Side-chain changes in a minibinder against a DUF1851 protein

The target, a DUF1851 domain-containing protein from Bacteroidota: MNSSLKIDDFNRTEDVTSEVLIKYSSRLPTQIVDIWKHYGFGTFLDGYLKVVNPDVYQDFLKNSFELWDSTCITLFATSMADLIVLKNGYLYFLNFRYKKFDVIAKDIKFFFIDIQDEEFLDEELEWNPYAKAKEKLGVPAFSECFGYEPILAAGGSEKIEKLKKVKLIEHINLIVQFTGKI

The starting binder, 73 residues long: MFELLSEEDREEMKEKMKKSLKRHGLGAYFFDVASGDDSSDDLSDEEKAILRALIDYFYIYFEVKLRRRRRRR

A model of the two together, with the target as the first chain:
């Protein structure tokens, strides 16, 4: 078996254009280039995780992440309004709900093993309450996520009833405008 | 790095290491790494590479965590 990653439940939204591949491929792990070529941009893990076009997020990230540097590339997003960023060979998890970030993996291969473990999803990605929100509201679209209204940082209640489908980039911009850089 | 952590952080580190080693098929190695014993001679080259990558990850994880705590003062 090759070292290529396999994503069993991928839902493609967009193909990766040659322009985007050329722009990023020399800065990406081969596993990501392979995912882009084989799967494209879209969702997996029952809509929880998204393989995203970095172009959508790079300007936001530069202005919003305290540890930004030129090595940062946004690789994934979650349907709970998180970003997963490659920085200096490590994956960083940016949790805008709670205004925090952590290093969550050394490389892509380890990340894909880790997300198979519900304890990892629960403890490291804090993905609760995704399952209940999905049951109530349906799977968010590729450009959407669940977001609290009002946001938690502004005193919003952390309750399922306060979660709505929102546009991901707009929602994290709103959070950062209120909280400052993550 | 380890000696700079609080006792609470050291316990968190040990628990995270244990869980991560288990996920990657190296659960038996937790005590060897934590105690400084080196039984890596029993590991394949691939397993050694996985172990080194996990050790590097935990070093960076806690370095970032300590930096973040200093910013919250």
């Amino acid at each position: 078996m090759n070292s290529s990653l396999k994503i069993d439940d991928f839902n493609r939204t967009e193909d990766v254009t040659s322009e985007v591949l050329i722009k990023y491929s020399s800065r990406l792990p081969t596993q990501i280039v392979d995912i882009w070529k084989h799967y494209g941009f879209g969702t997996f893990l029952d809509g929880y995780l998204k393989v995203v076009n970095p172009d959508v997020y790079q300007d936001f990230l530069k202005n919003s992440f305290e540890l930004w540097d030129s090595t940062c590339i946004t690789l994934f997003a979650t349907s709970m309004a998180d970003l997963i960023v490659l920085k200096n060979g490590y994956l960083y998890f940016l949790n805008f709900r709670y205004k925090k970030f952590d290093v969550i993996a050394k490389d892509i291969k380890f990340f894909f093993i880790d997300i198979q473990d519900e304890e990892f999803l629960d403890e490291e990605l804090e993905w609760n309450p995704y399952a209940k929100a999905k049951e109530k509201l349906g799977v968010p679209a590729f450009s959407e996520c669940f977001g609290y209204e009002p946001i938690l940082a502004a005193g919003g209640s952390e309750k399922i009833e306060k979660l709505k489908k929102v546009k991901l980039i707009e929602h994290i911009n709103l959070i950062v405008q209120f909280t400052g850089k993550i | 790095m380890f000696e700079l952590l609080s006792e609470e952080d050291r316990e968190e580190m040990k628990e995270k290491m244990k869980k991560s080693l288990k996920r990657h098929g190296l659960g038996a190695y937790f005590f060897d790494v934590a105690s400084g014993d080196d039984s890596s001679d029993d590991l394949s080259d691939e397993e050694k590479a996985i172990l080194r990558a996990l050790i590097d990850y935990f070093y960076i994880y806690f370095e970032v965590k300590l930096r973040r705590r200093r910013r919250r003062r």

The site on the target included a strand surface (Y90, Y92 and F101 to A105), the nearby loop residues E66, L67 and K106, and a helical region where F110 and I113 lay alongside the acidic D114, E119, E123 and E124. The binder's third helix ran from F110 across the strands, while its first helix faced the helical region. All structures and all shifts in binding described here came from computation, and none was checked by experiment. Each trial was compared with the template, the best design up to that point.

1. I50L/R71K gave a predicted loss of binding. Leucine at 50 still rested on target F110, but lysine at 71, near the end of the third helix, did not keep arginine's salt bridge to target E66. Its shorter reach may have mattered, although the two changes were not separated.

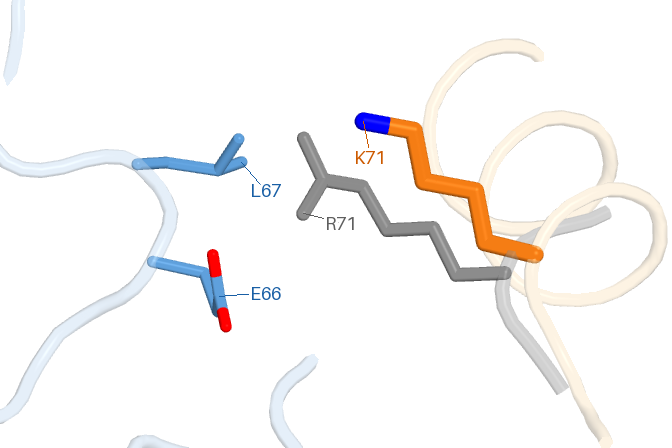
R71K near target E66 and L67, with the old side chain in gray, the new one in orange and target residues in blue. The close-ups each come from a single predicted structure, whose polar contacts are dashed; a bond that most other predictions lack is treated as absent in the text.

2. With K16E/I60V, predicted binding was reduced. In the first helix, K16 had paired with target E124, whereas glutamate put a like charge beside E123 and E124, a probable source of repulsion. The smaller V60 still touched target Y90 and V103. Binder K65 picked up a salt bridge to target D102, but Y57 lost its hydrogen bond to the target backbone and Y61 left D102.

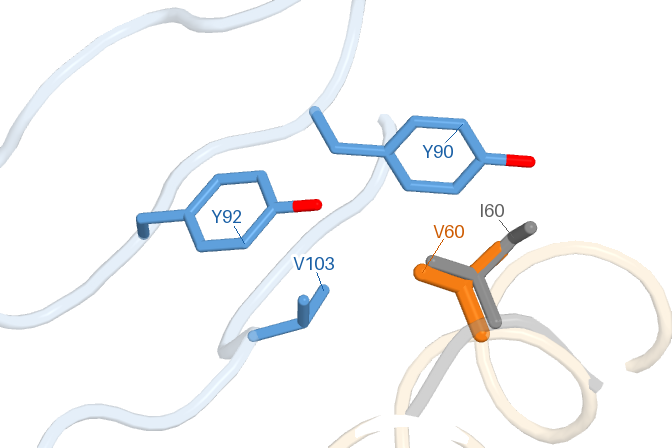
I60V with target Y90, Y92 and V103.

3. Y57L produced a large predicted loss. The tyrosine, midway along the third helix, had lain across target V103 to K106 and hydrogen-bonded to the V103 backbone. The variant could not be placed reliably, suggesting that in this template a smaller side chain without a hydroxyl left too little to hold the helix against the strand.

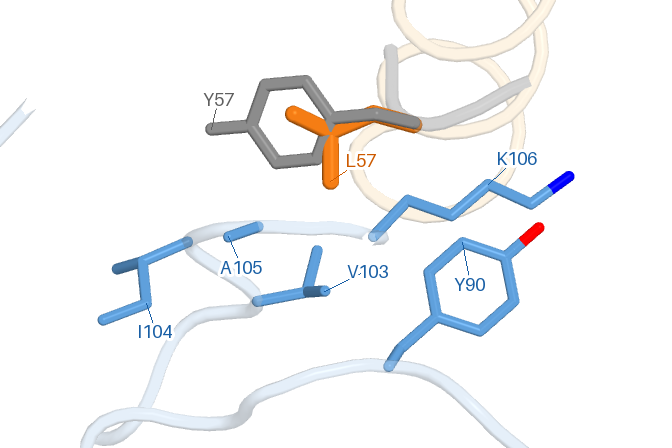
Y57L with target Y90 and V103 to K106.

4. Y57N also reduced predicted binding sharply, leaving the binding mode uncertain. Asparagine can form hydrogen bonds, but it was probably too short and polar to cover the surface around target V103, I104 and A105 as the ring had.

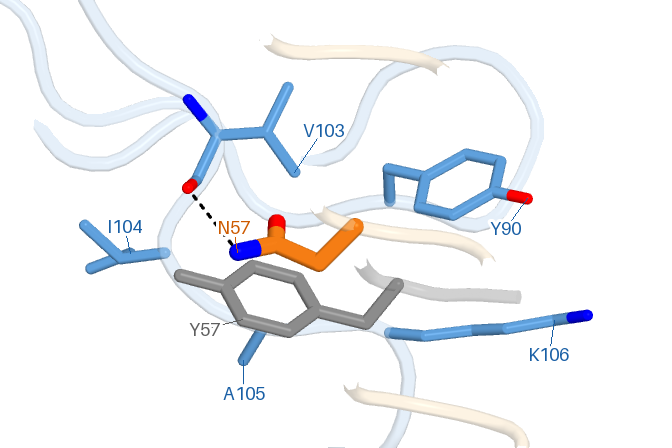
Y57N against target Y90 and V103 to K106.

5. For V64Y/R72N, the predicted loss was large, and no dependable model of the complex emerged. V64 had nestled among target Y92, F101 and V103, while R72 had only grazed target K99. Crowding by the bulky tyrosine was the likelier cause, though it was not tested alone.

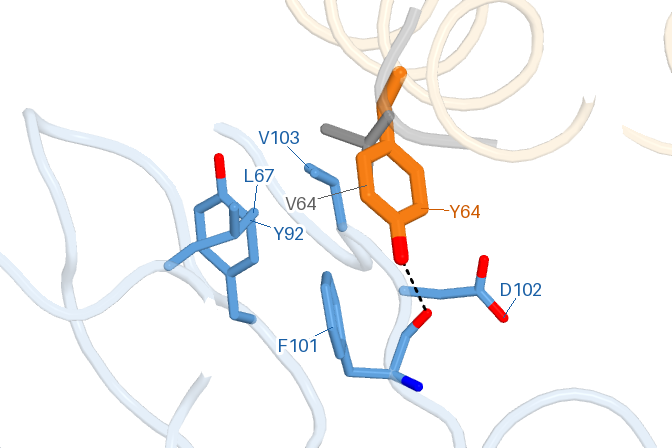
V64Y among target L67, Y92, F101, D102 and V103.

6. L43A/L54G reduced predicted binding. L43, in a binder loop, had no lasting contact with the target, but L54 had leaned on target F110. Glycine removed that nonpolar side chain and may also have loosened the third helix. The variant's placement was too uncertain to confirm either idea.

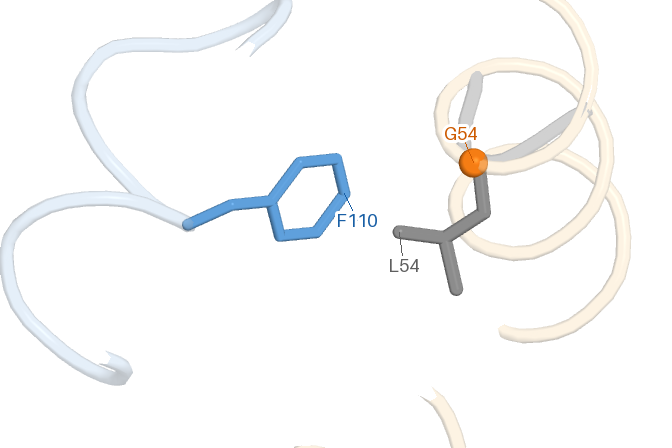
L54G beside target F110.

7. Y57L/V64I brought a predicted gain and became the template. L57 lacked the tyrosine's hydrogen bond but fitted against target Y90, V103, I104 and A105. I64 kept target F101 and V103, trading Y92 for D102. Binder A53, Y61 and R67 also gained contacts with target K106, V103 and E66, respectively. Since Y57L alone had fared so poorly, its effect depended on position 64, where the extra carbon perhaps let the helix settle differently on the strands.

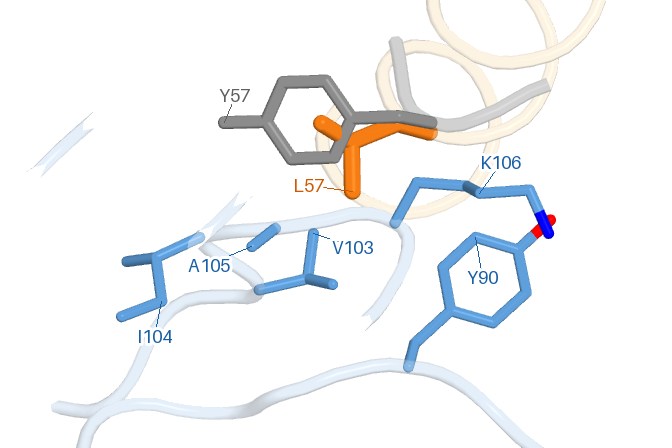
Y57L with target Y90, V103, I104, A105 and K106.

8. K65R improved predicted binding and was carried forward. In the template, this third-helix lysine had no steady partner on the target, whereas arginine formed a salt bridge with D102. As the only change, it could take the credit, probably because its longer side chain and broad guanidinium group met the carboxylate more readily.

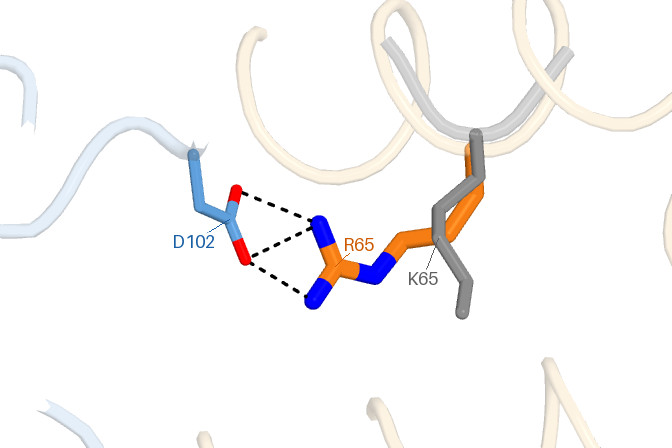
K65R and target D102.

9. I60D/R67I led to a large predicted loss, with no trustworthy placement of the binder. I60 had covered target Y90 and V103, where an aspartate would be costly to shield from water. R67 had paired with target E66 and touched L67, and isoleucine could not supply that charge. Either change could have been responsible.

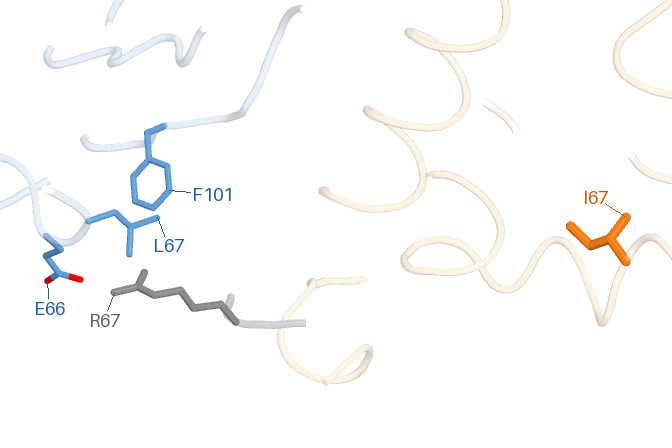
R67I near target E66, L67 and F101, with the variant laid onto the earlier design's pose.

10. Predicted binding fell steeply with R23H/Y61P, and the complex could not be modelled with confidence. R23 had stretched along target D117 and F120 and formed a salt bridge to D114, a role for which histidine is short and mostly uncharged. Proline replaced a tyrosine resting on target V103 and probably distorted the third helix as well.

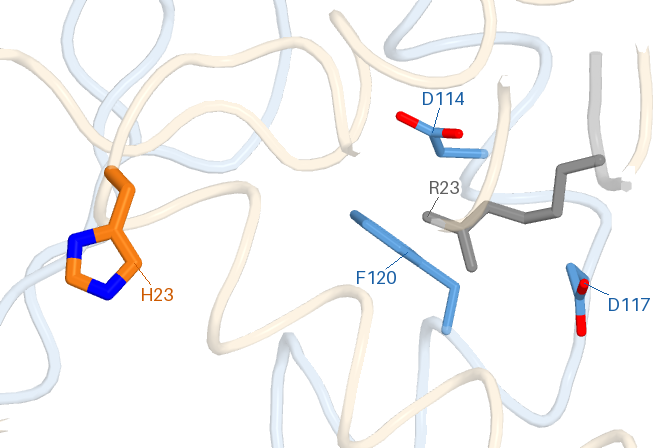
R23H near target D114, D117 and F120, with the variant superimposed on the earlier design's pose.

11. K16L/I64V caused a large predicted loss and left the binder's position unresolved. Leucine removed the charge that had paired with target E124. Valine restored the combination of L57 and V64 that had done badly in trial 3, so this result fitted a need for I64 alongside L57 without isolating it.

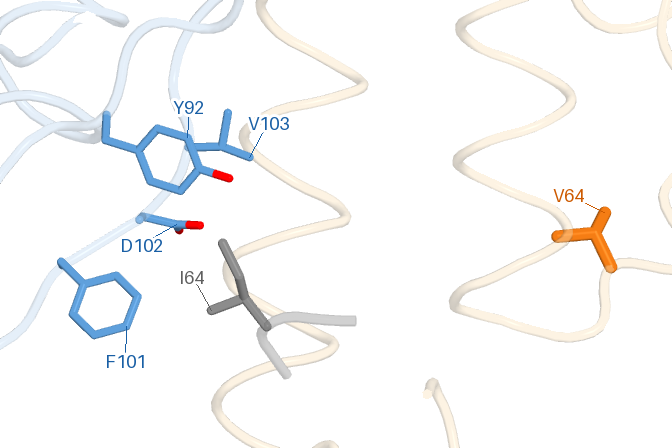
I64V near target Y92, F101, D102 and V103, with the variant laid onto the earlier design's pose.

12. E11A/Y61K yielded a predicted gain, and both changes entered the template. Position 11, in the first helix, had no steady target contact with either residue. Y61 had simply lain on target V103; K61 kept that contact, hydrogen-bonded to its backbone and formed salt bridges with target D102 and E124. Binder K16 added packing on E124, while R68 lost its bridge to D102 and R23 some contact with target D114. A lysine joining the strand to the acidic helix seemed the likely source of the gain, although E11A may have contributed.

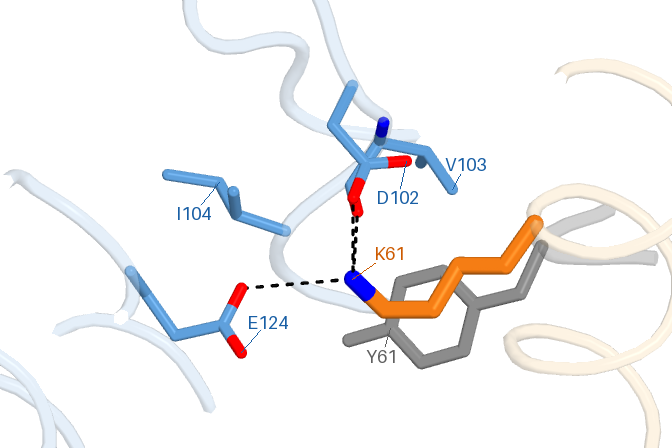
Y61K among target D102, V103, I104 and E124.

13. S40K left predicted binding essentially unchanged and was not kept. Neither serine nor lysine at this loop position engaged the target, so the added charge apparently had nothing to pair with. Binder R67 lost its contact with target L67 at no evident cost.

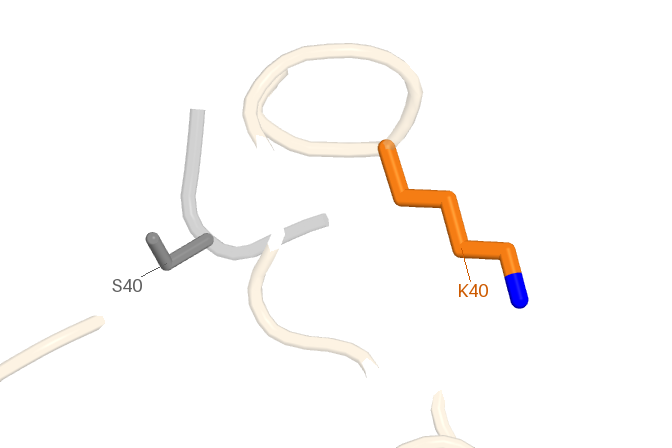
S40K, with the old binder laid onto the new pose and no target residue close enough to be drawn.

14. H24N/A53D resulted in a predicted loss. H24 had touched target F110 and I113 and hydrogen-bonded to D114, and asparagine kept only F110. D53 retained alanine's contacts with target K106 and F110 and formed a salt bridge to K106, as did binder D56. Binder R23 regained packing on D114, but L54 slipped off F110 and R67 off L67. The new charge pairs apparently did not make up for the thinner cover around F110 and I113.

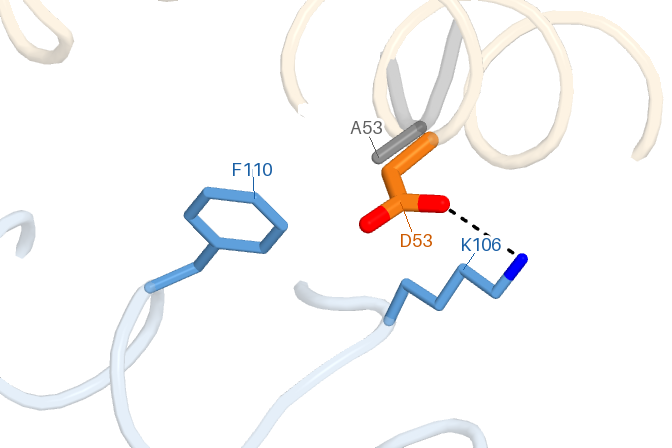
A53D with target K106 and F110.

15. F58M/I60L lowered predicted binding. Neither residue at 58 made steady contact with the target, and L60 touched target Y90 and V103 as isoleucine had. The differences lay elsewhere: binder K16, L54 and I64 lost packing on target E124, F110 and D102, respectively, while D56 paired with target K106. Altered side-chain shape may have shifted the third helix, but the contacts did not show which change mattered.

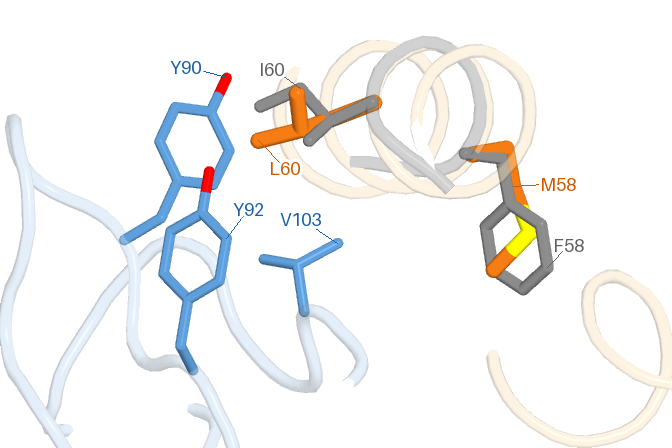
I60L and F58M with target Y90, Y92 and V103.

16. With A53D/R68E, predicted binding stayed about the same, and the template was retained. D53 again touched target K106 and F110, this time without a salt bridge. E68 gave up arginine's hydrogen bond to the target F101 backbone and only brushed K100. Binder R65 lost its bridge to target D102, and I50 and K16 lost packing on target F110 and E124. The contacts did not explain why these losses cost so little.

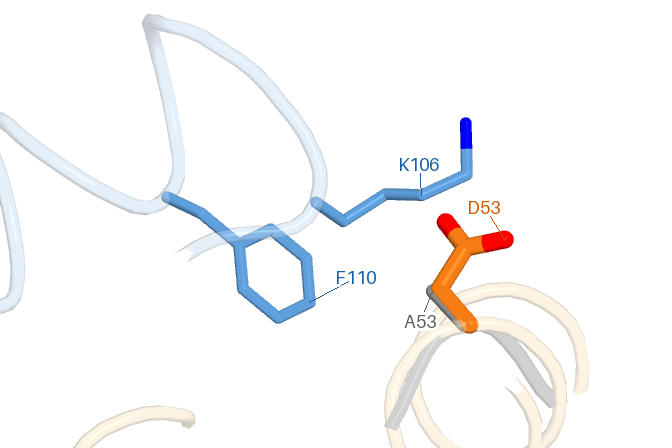
A53D beside target K106 and F110.

17. L4E/I60P gave a large predicted loss, with no reliable binding mode. L4, in a loop near the binder's N-terminus, had not engaged the target. Proline at 60 was the stronger suspect, since it removed the isoleucine lying on target Y90 and V103 and would interrupt the helix's backbone hydrogen bonds.

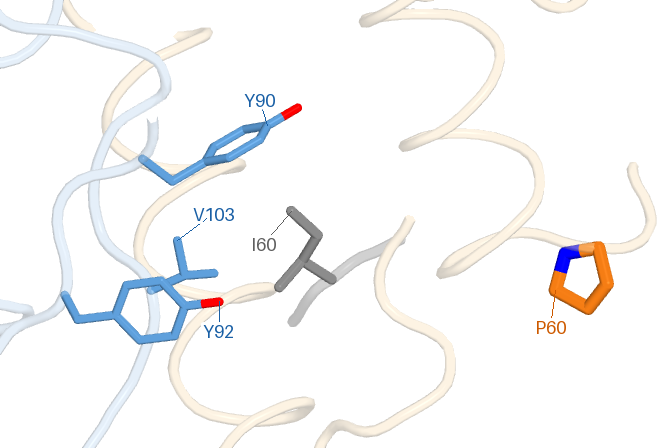
I60P near target Y90, Y92 and V103, with the variant laid onto the earlier design's pose.

18. Predicted binding was reduced by H24N/I60L. N24 again lost target I113 and the hydrogen bond to D114, while L60 kept target Y90 and V103. Binder D56 engaged target K106 and R23 packed on D114, but K16, A53 and L54 lost packing on target E124, K106 and F110, respectively. Both changes had appeared in earlier losses, which suggested that H24 and I60 suited the site better, though neither change was tried alone.

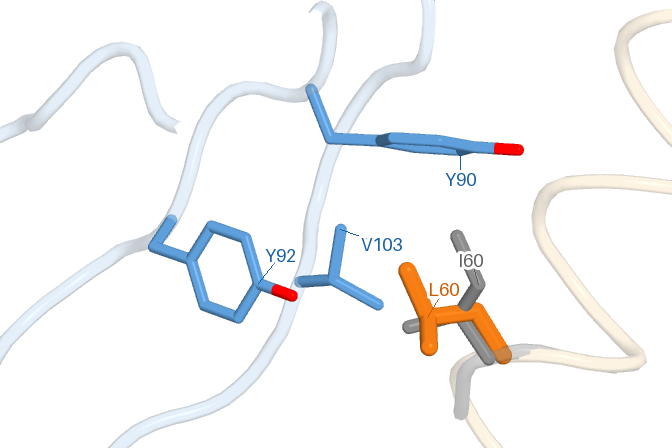
I60L against target Y90, Y92 and V103.

The best design came from trial 12. It carried E11A/Y57L/Y61K/V64I/K65R and showed a large predicted gain over the start, with a confidently modelled interface.

The final sequence: MFELLSEEDRAEMKEKMKKSLKRHGLGAYFFDVASGDDSSDDLSDEEKAILRALIDLFYIKFEIRLRRRRRRR

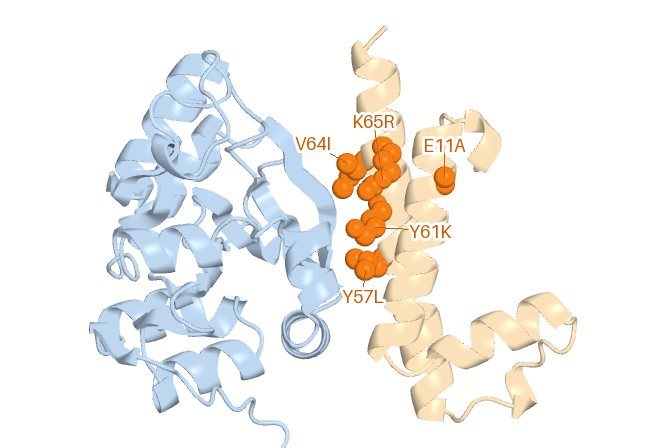
The whole final complex, with the target in pale blue, the binder in pale orange and the side chains that differ from the start as orange spheres.

For this target, the predictions favored an unbroken third helix presenting aliphatic side chains to the strands: L57, I60 and I64 around target V103, with L57 favored only in company with I64. Binder I50, A53 and L54 covered target F110, joined by H24, which also reached I113 and D114. Around this core, the predictions favored long, positive side chains: K16, K19 and R23 facing target E124, E119, E123 and D114; K61 between target D102 and E124; R65 on D102; and R67 and R71 on E66. Position 68 appeared more tolerant, as did loop position 40.

The predictions argued against proline or glycine in the third helix, a short polar residue at 57, a charge at 60, a bulky ring at 64 and removal of the positive charge at 16. Most of these were tested in pairs, so the individual assignments remained inferences.